Designing a minibinder against an Mrr-domain protein from Caldivirga

How can one small protein satisfy a surface that is greasy in one place and polar in the next? The target is a restriction endonuclease type IV Mrr domain-containing protein from an unclassified Caldivirga, and the sequence shown may be one domain of it. At the chosen site, target residues Leu8, Leu119, Val122 and Leu124 offer oily surface. Close by, Asp5, Asn108 and Asn120 call for polar partners, and Lys103 and Asp106 carry opposite charges. Structures and outcomes here are all computed, and none has been measured in an experiment.

Target sequence: MNVIDALLKLKVNLCDNERCVQRYLASLLGADVNVIINGYEVDVYGVGLAIEVKVNPRPYDGVGQAIALKRVLGISNVWLIHVFLRGYVNLSKHCGDLNLMLKGLDINYAVVSNDGLCLNGVLLK

The binder is a 92-residue helical minibinder. Its helix 3 lies over much of the site, helped by helices 2 and 4 and the loop before helix 3. Each candidate below changes the template, meaning the best design so far.

Starting binder: MSYKDFLSEDTQKKLRKLAIKALKENLKRGGDFGENQANTIVYLAFYKAAIEIVGDLELAAKLLAKAQKTDLFKEAFDAVKKELKEYVKKNQ

Folding the sequences together gives this model.
Amino acid sequence: MNVIDALLKLKVNLCDNERCVQRYLASLLGADVNVIINGYEVDVYGVGLAIEVKVNPRPYDGVGQAIALKRVLGISNVWLIHVFLRGYVNLSKHCGDLNLMLKGLDINYAVVSNDGLCLNGVLLK
Amino acid sequence: MSYKDFLSEDTQKKLRKLAIKALKENLKRGGDFGENQANTIVYLAFYKAAIEIVGDLELAAKLLAKAQKTDLFKEAFDAVKKELKEYVKKNQ
């Protein structure tokens, strides 16, 4: 199962916190959680895959860590995943801000909420 | 249902239409277009088509998991992706 499949299946209402989301994603992907590589913590880690997870984040949260996973650890497939467990998010604006910050960095990103999903700038409601 | 029926010529026409529609909507919102966006748009078109054919999200995911291991899927995927790239070039 790839990350897009996992995100399409993810039911955010099953989690109350960031660790729950990390474990849920890792279970869907058959990946490890909270792995330390060269002094960097990787939230979800698989073969050629690293995911940074932020729950109820500001648009810039986790961007620096995602860059480190990509550029310092040299992991080929890096995702920054912003998850909104509760409350309202302007999905279009939030995803647009992420798109601008991650442009040209070869980092995949998603914004997940109960009301919709954004994958690499593509809105799904 | 077999993945060969899913990847028929009629289904591939639908995939191209869905992918182009998604691209247009993304560009209207000021979205960027690159390799990750292209791959995402095409994959979601396949996913949406699979749901329409089998009527269930879980079954569509299983169908796509089997299909994407095949050369037939790769060829169809790359063809749709090529059309997205040509659309962007034409409308620059």

1. What happens when F33E replaces an aromatic ring with a negative charge in the binder's loop before helix 3? The candidate is predicted to destabilize the complex severely, so the template stays. Phe33 has no steady contact with the target, and with Glu33 the model finds no dependable way of docking. The contacts don't explain so large a loss.

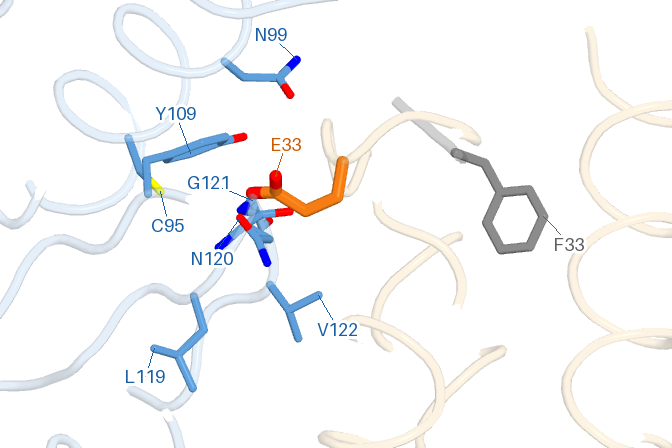
F33E in the binder, laid onto the earlier design's pose, with the old side chain gray, the new one orange and target residues including Leu119, Asn120 and Val122 blue. Dashes in these pictures mark polar contacts in a single prediction; only those that persist from model to model count as bonds in the text.

2. Does the template need the charge at position 58 in helix 4, or will E58V do as well? The two are level in the prediction, and the template keeps Glu58. That residue forms a salt bridge with target Lys9, which Val58 cannot do. Elsewhere, binder Asn36 gains a hydrogen bond to target Asp106, while binder Leu44 no longer touches target Leu8. The salt bridge perhaps adds little to predicted binding here.

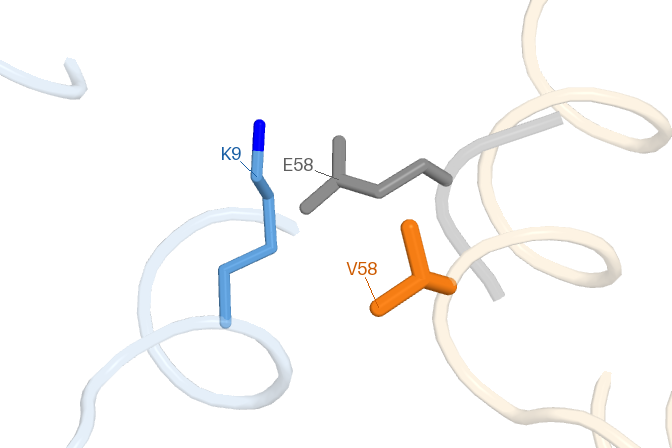
E58V in the binder, beside target Lys9.

3. Arginine and lysine share a charge but not a shape, so what does R29K do in helix 2? It comes out ahead in the prediction and becomes the template. Arg29 packs against target Leu123, whereas Lys29 only grazes target Gly121. The whole pose shifts: binder Asn26 now meets target Val122, the backbone of Glu35 bonds to target Asp106, and Asn36 trades its bond with target Asn108 for one to the backbone of target Ser76. Thr40 gives up target Leu119 and Asn120. The gain probably comes from this resettling rather than from Lys29's own contact.

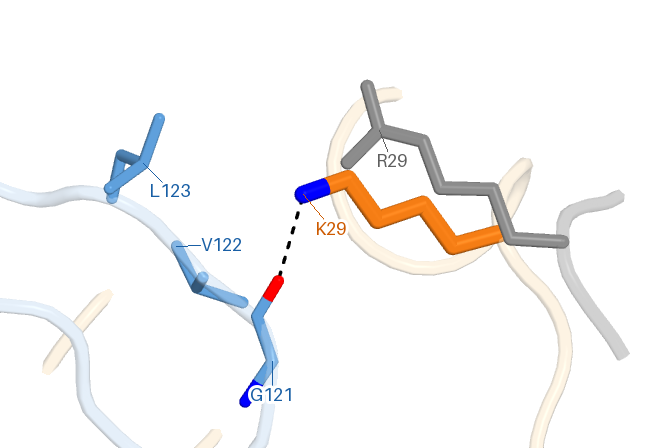
R29K, with the old binder laid onto the new pose, near target Gly121, Val122 and Leu123.

4. Now that the pose has moved, how does F33E fare in the new template? It is a far poorer predicted binder, and the template is unchanged. Phe33 still makes no steady contact with the target, and Glu33 again leaves the model without a trustworthy complex. The contacts offer no reason, but the result holds in both templates.

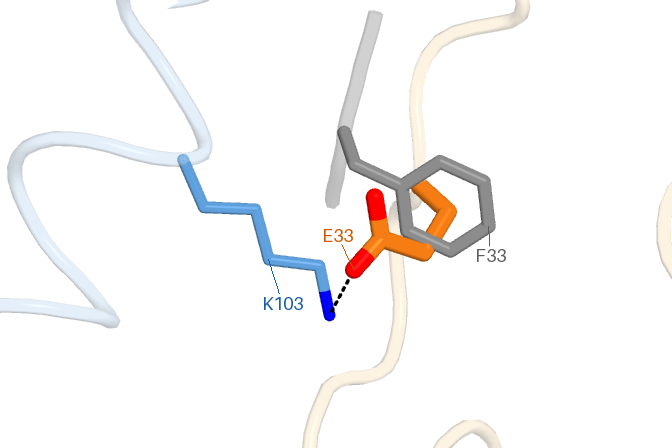
F33E in the later template, with target Lys103.

5. Two tyrosines sit one helical turn apart on helix 3; what if Y43A/Y47D removes both rings? Predicted binding is much weaker, and the template stands. Tyr43 packs on target Ile4, while Tyr47 covers target Ile4 and Leu8 and hydrogen-bonds to target Asp5. The mutant yields no reliable pose. Losing two aromatic surfaces, and placing a negative charge near Asp5, could both hurt, but this pair cannot divide the blame.

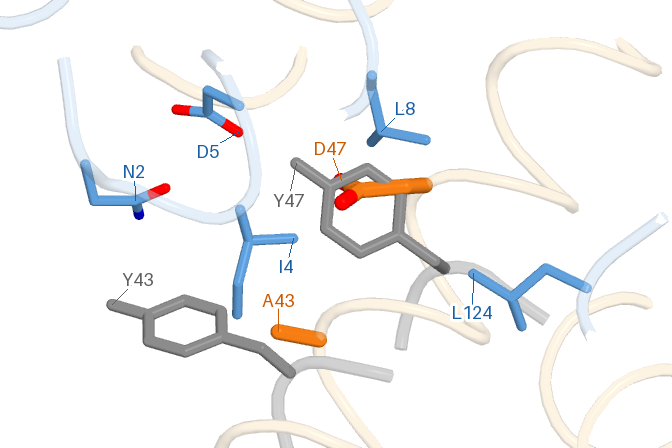
Y43A/Y47D in the binder, with target Asn2, Ile4, Asp5, Leu8 and Leu124.

6. Can the loop take a long, positive side chain through G34R? The candidate is inferior by the score, by a wide margin, and Gly34 remains. Gly34 lies just within reach of target Asp106, so arginine might seem to offer a welcome charge. Yet the model cannot place the mutant with any assurance. A likely reason is bulk, since glycine has no side chain to accommodate.

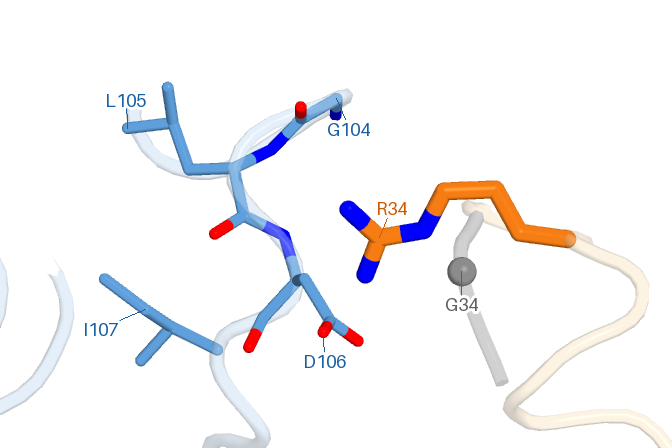
G34R in the binder's loop, near target Gly104, Leu105, Asp106 and Ile107.

7. What does Q37R, a larger and charged replacement, do near the start of helix 3? It is a poorer predicted binder, so Gln37 is kept. In the template, the backbone of residue 37 bonds to target Asp106, and the Gln37 side chain bonds to the backbone of target Ile107 and to Asn120 while packing along residues 106 to 108. None of this can be read with confidence for Arg37. The neutral, mid-sized glutamine probably fits this crowded stretch better.

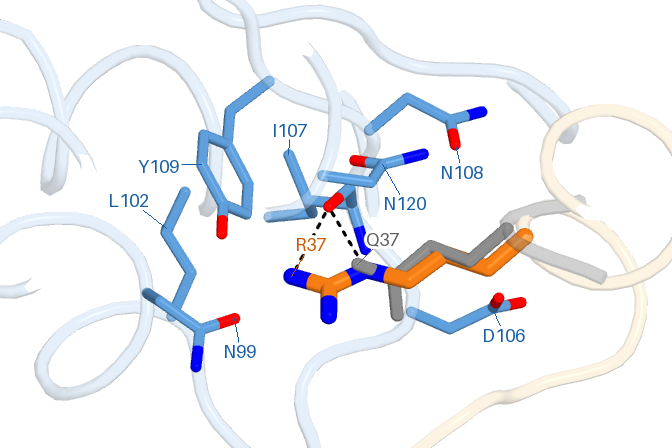
Q37R in the binder, with target Asp106, Ile107, Asn108 and Asn120.

8. Y47F keeps the ring and removes only the hydroxyl; is the ring enough? The candidate falls far behind in the prediction, and Tyr47 stays. Tyr47 packs on target Ile4 and Leu8 and hydrogen-bonds to target Asp5, a bond that phenylalanine cannot make. No convincing pose emerges for the mutant. The missing hydroxyl is the natural suspect, though the size of the drop is surprising for one polar group.

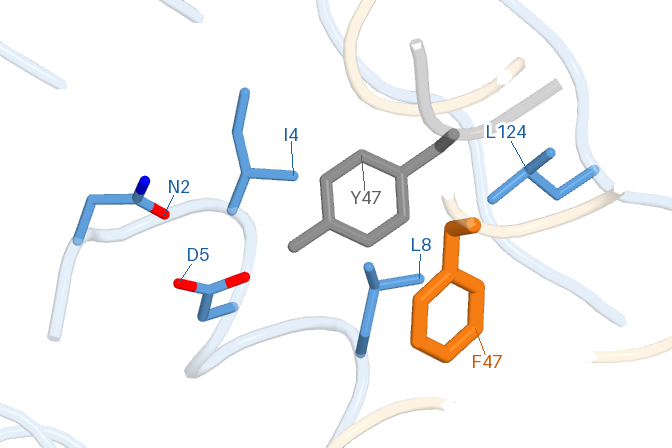
Y47F in the binder, with target Ile4, Asp5 and Leu8.

9. Position 32 is an aspartate in the loop, close to a target lysine; what does the uncharged D32M do? It is predicted to stabilize the complex and becomes the template. Asp32 packs on target Lys103, and Met32 covers both Lys103 and Gly104. Binder Tyr43 loses its contact with target Ile4. The longer methionine may simply cover more surface, which here seems to outweigh the charge.

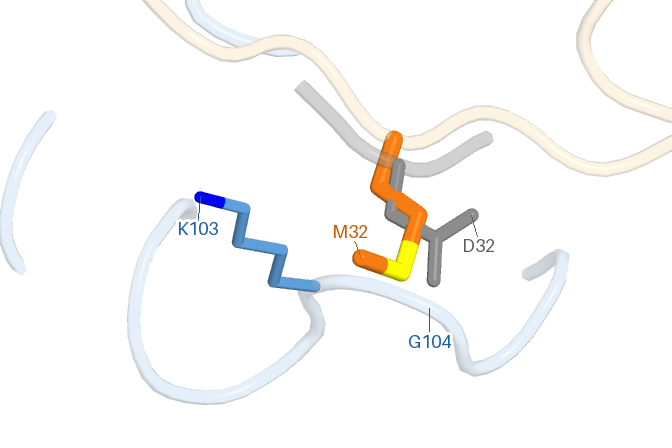
D32M in the binder's loop, over target Lys103 and Gly104.

10. What follows from N26D/T40S, one mutation in helix 2 and one in helix 3? The pair is inferior by the score, so the template holds. Asp26 packs on target Val122 just as Asn26 does. Ser40 keeps Thr40's contacts with target Ile4 and Trp79 and its bond to Asn108, and adds one to Asn120. Those contacts don't account for the decline, and neither mutation can be singled out.

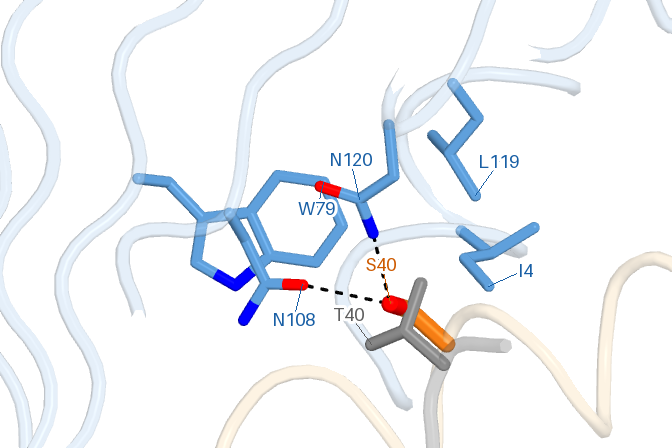
T40S from the N26D/T40S pair, with target Ile4, Trp79, Asn108 and Asn120.

11. How does T40S behave when its partner is I41M, the next residue along helix 3? Predicted binding is essentially unchanged, and the template is retained. Ser40 keeps target Trp79 and Asn108 but loses Ile4; Met41 stays on target Asn120 and also reaches Val122. Other small contacts come and go, among them Met32's touch on target Gly104, which is lost. These exchanges may roughly cancel.

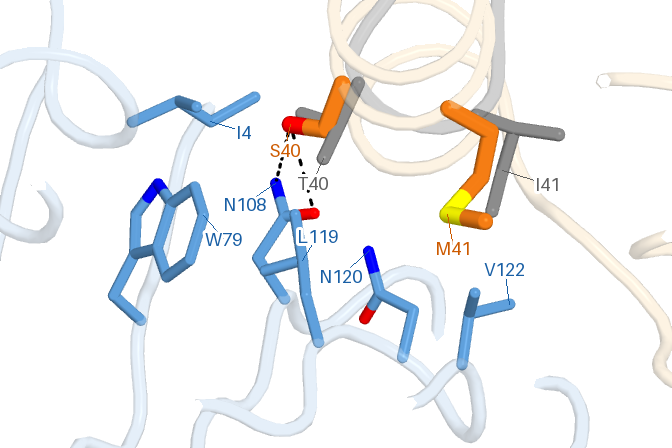
T40S/I41M in the binder, with target Trp79, Asn108, Asn120 and Val122.

12. And if T40S is joined by Q68K, which adds a positive charge in helix 4? This candidate is superior by the score and becomes the template. Ser40 packs on target Trp79 and hydrogen-bonds to both Asn108 and Asn120, though it gives up Ile4. Gln68 only brushes target Asn2, whereas Lys68 forms a salt bridge with target Asp5. That pairing of opposite charges may well help, but the mutations came together and their shares are unknown.

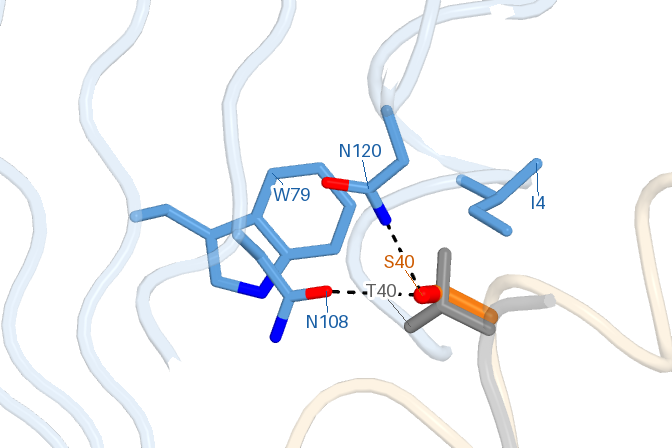
T40S from the T40S/Q68K pair, with target Ile4, Trp79, Asn108 and Asn120.

13. Leucine and isoleucine are equally oily, so does L44I in helix 3 matter? It does: the candidate is a better predicted binder and becomes the template. Leu44 touches target Ile4, Leu119, Val122 and Leu124, while Ile44 keeps only Leu119 and Val122. Fewer contacts accompany a better result, so the contact list doesn't explain the gain.

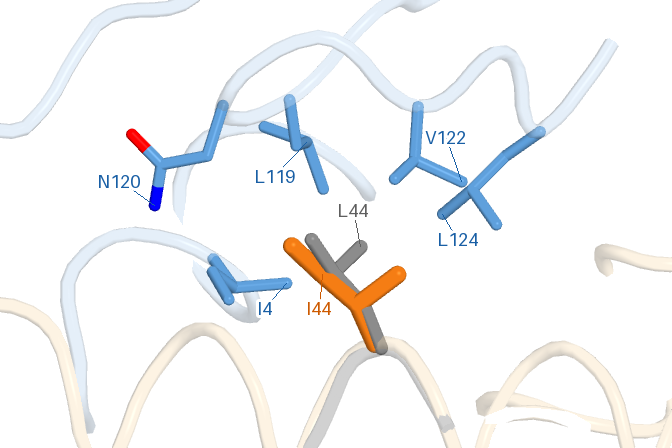
L44I in the binder, with target Ile4, Leu119, Val122 and Leu124.

14. Serine is now in place at position 40; what does S40R do there? Predicted binding becomes far weaker, and Ser40 is kept. Ser40 packs on target Trp79 and bonds to target Asn108 and Asn120. With Arg40, no pose can be trusted. Arginine is much larger and carries a charge, and there is probably little room for it.

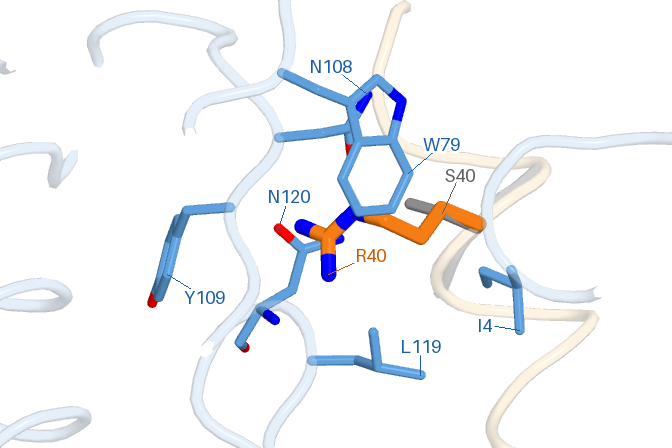
S40R in the binder, laid onto the earlier design's pose, with target Trp79, Asn108 and Asn120.

15. What comes of I41V/L57F, which trims helix 3 slightly and adds a ring to helix 4? The candidate and the template are neck and neck in the prediction, and the template stays. Val41 grazes target Asn120 as Ile41 does. Phe57 holds Leu57's contacts with target Leu8 and Lys125 and adds Leu117 and Leu124. Binder Glu58 gains a salt bridge with target Lys125, but Tyr47 loses its bond to target Asp5. Gains and losses may offset each other.

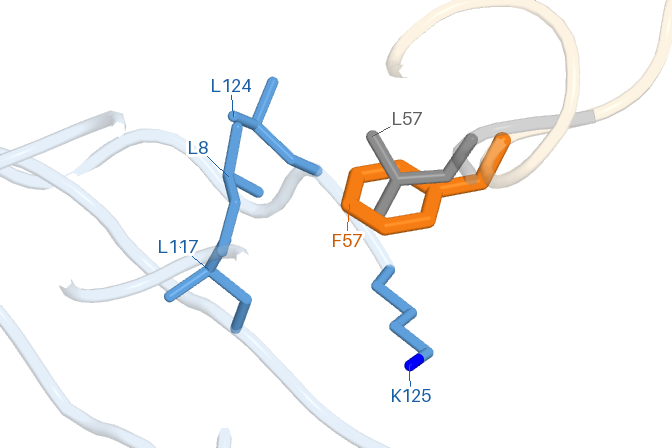
L57F from the I41V/L57F pair, with target Leu8, Leu117, Leu124 and Lys125.

16. Would an aromatic ring serve at position 37, as Q37Y proposes? The candidate is predicted to destabilize the complex severely, and Gln37 remains. Gln37 still packs along target Asp106, Ile107 and Asn108 and bonds to the backbone of Ile107, while its own backbone bonds to Asp106. The model gives no dependable arrangement for Tyr37. As with arginine, the larger side chain probably doesn't fit.

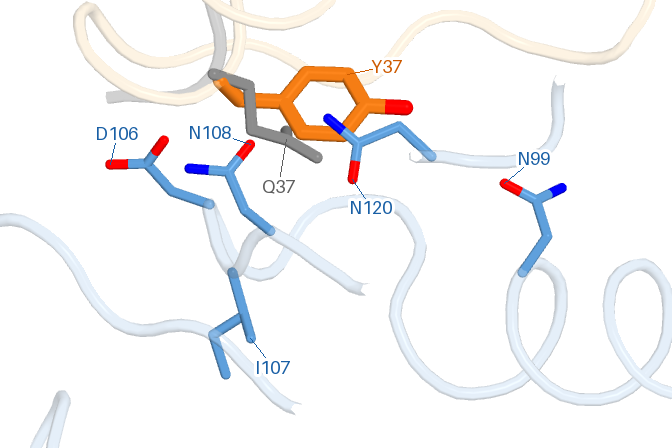
Q37Y in the binder, with target Asp106, Ile107, Asn108 and Asn120.

The best design is therefore the template that emerged from L44I. It carries R29K, D32M, T40S, L44I and Q68K, is predicted to bind far better than the starting design, and has a confidently modelled interface.

Final binder: MSYKDFLSEDTQKKLRKLAIKALKENLKKGGMFGENQANSIVYIAFYKAAIEIVGDLELAAKLLAKAKKTDLFKEAFDAVKKELKEYVKKNQ

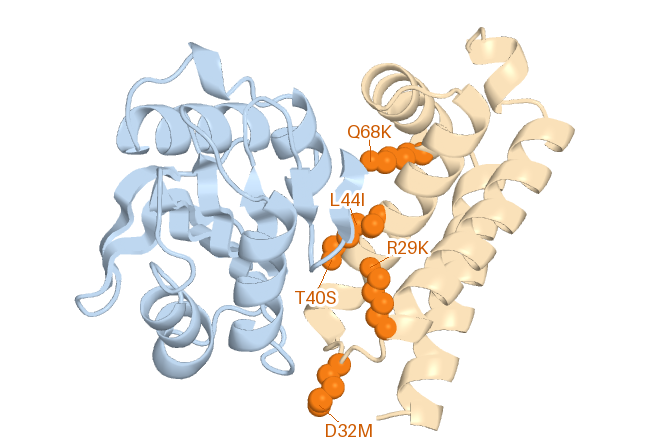
The whole final complex, with the target pale blue, the binder pale orange and the side chains that differ from the start shown as orange spheres.

What does this target want from a binder? The predictions favor a helix 3 that is exact about size and polarity. Position 47 wants tyrosine, to cover target Ile4 and Leu8 and reach Asp5; phenylalanine fails there, although one evenly ranked candidate lost the Asp5 bond, so that bond may not be the whole story. Position 37 wants glutamine, not arginine or tyrosine. Position 40 wants something small and polar facing target Trp79 and Asn108. Threonine and serine both serve, though serine was introduced only alongside other mutations, and arginine is to be avoided. Position 44 wants an oily side chain against Leu119 and Val122, with isoleucine favored over leucine.

Around that helix, the predictions favor lysine at 29, methionine at 32 over target Lys103, and glycine at 34. Phenylalanine at 33 should not become glutamate, even though it barely meets the target. Lysine at 68 is a promising partner for target Asp5, with the caution that it arrived together with T40S. Positions 41, 57 and 58 look more forgiving in the changes tried, but 41 and 57 were only tested in pairs. Glu35 and Asn36 also bond to target Asp106 in the final model, and no candidate changed them, so what they need is still an open question.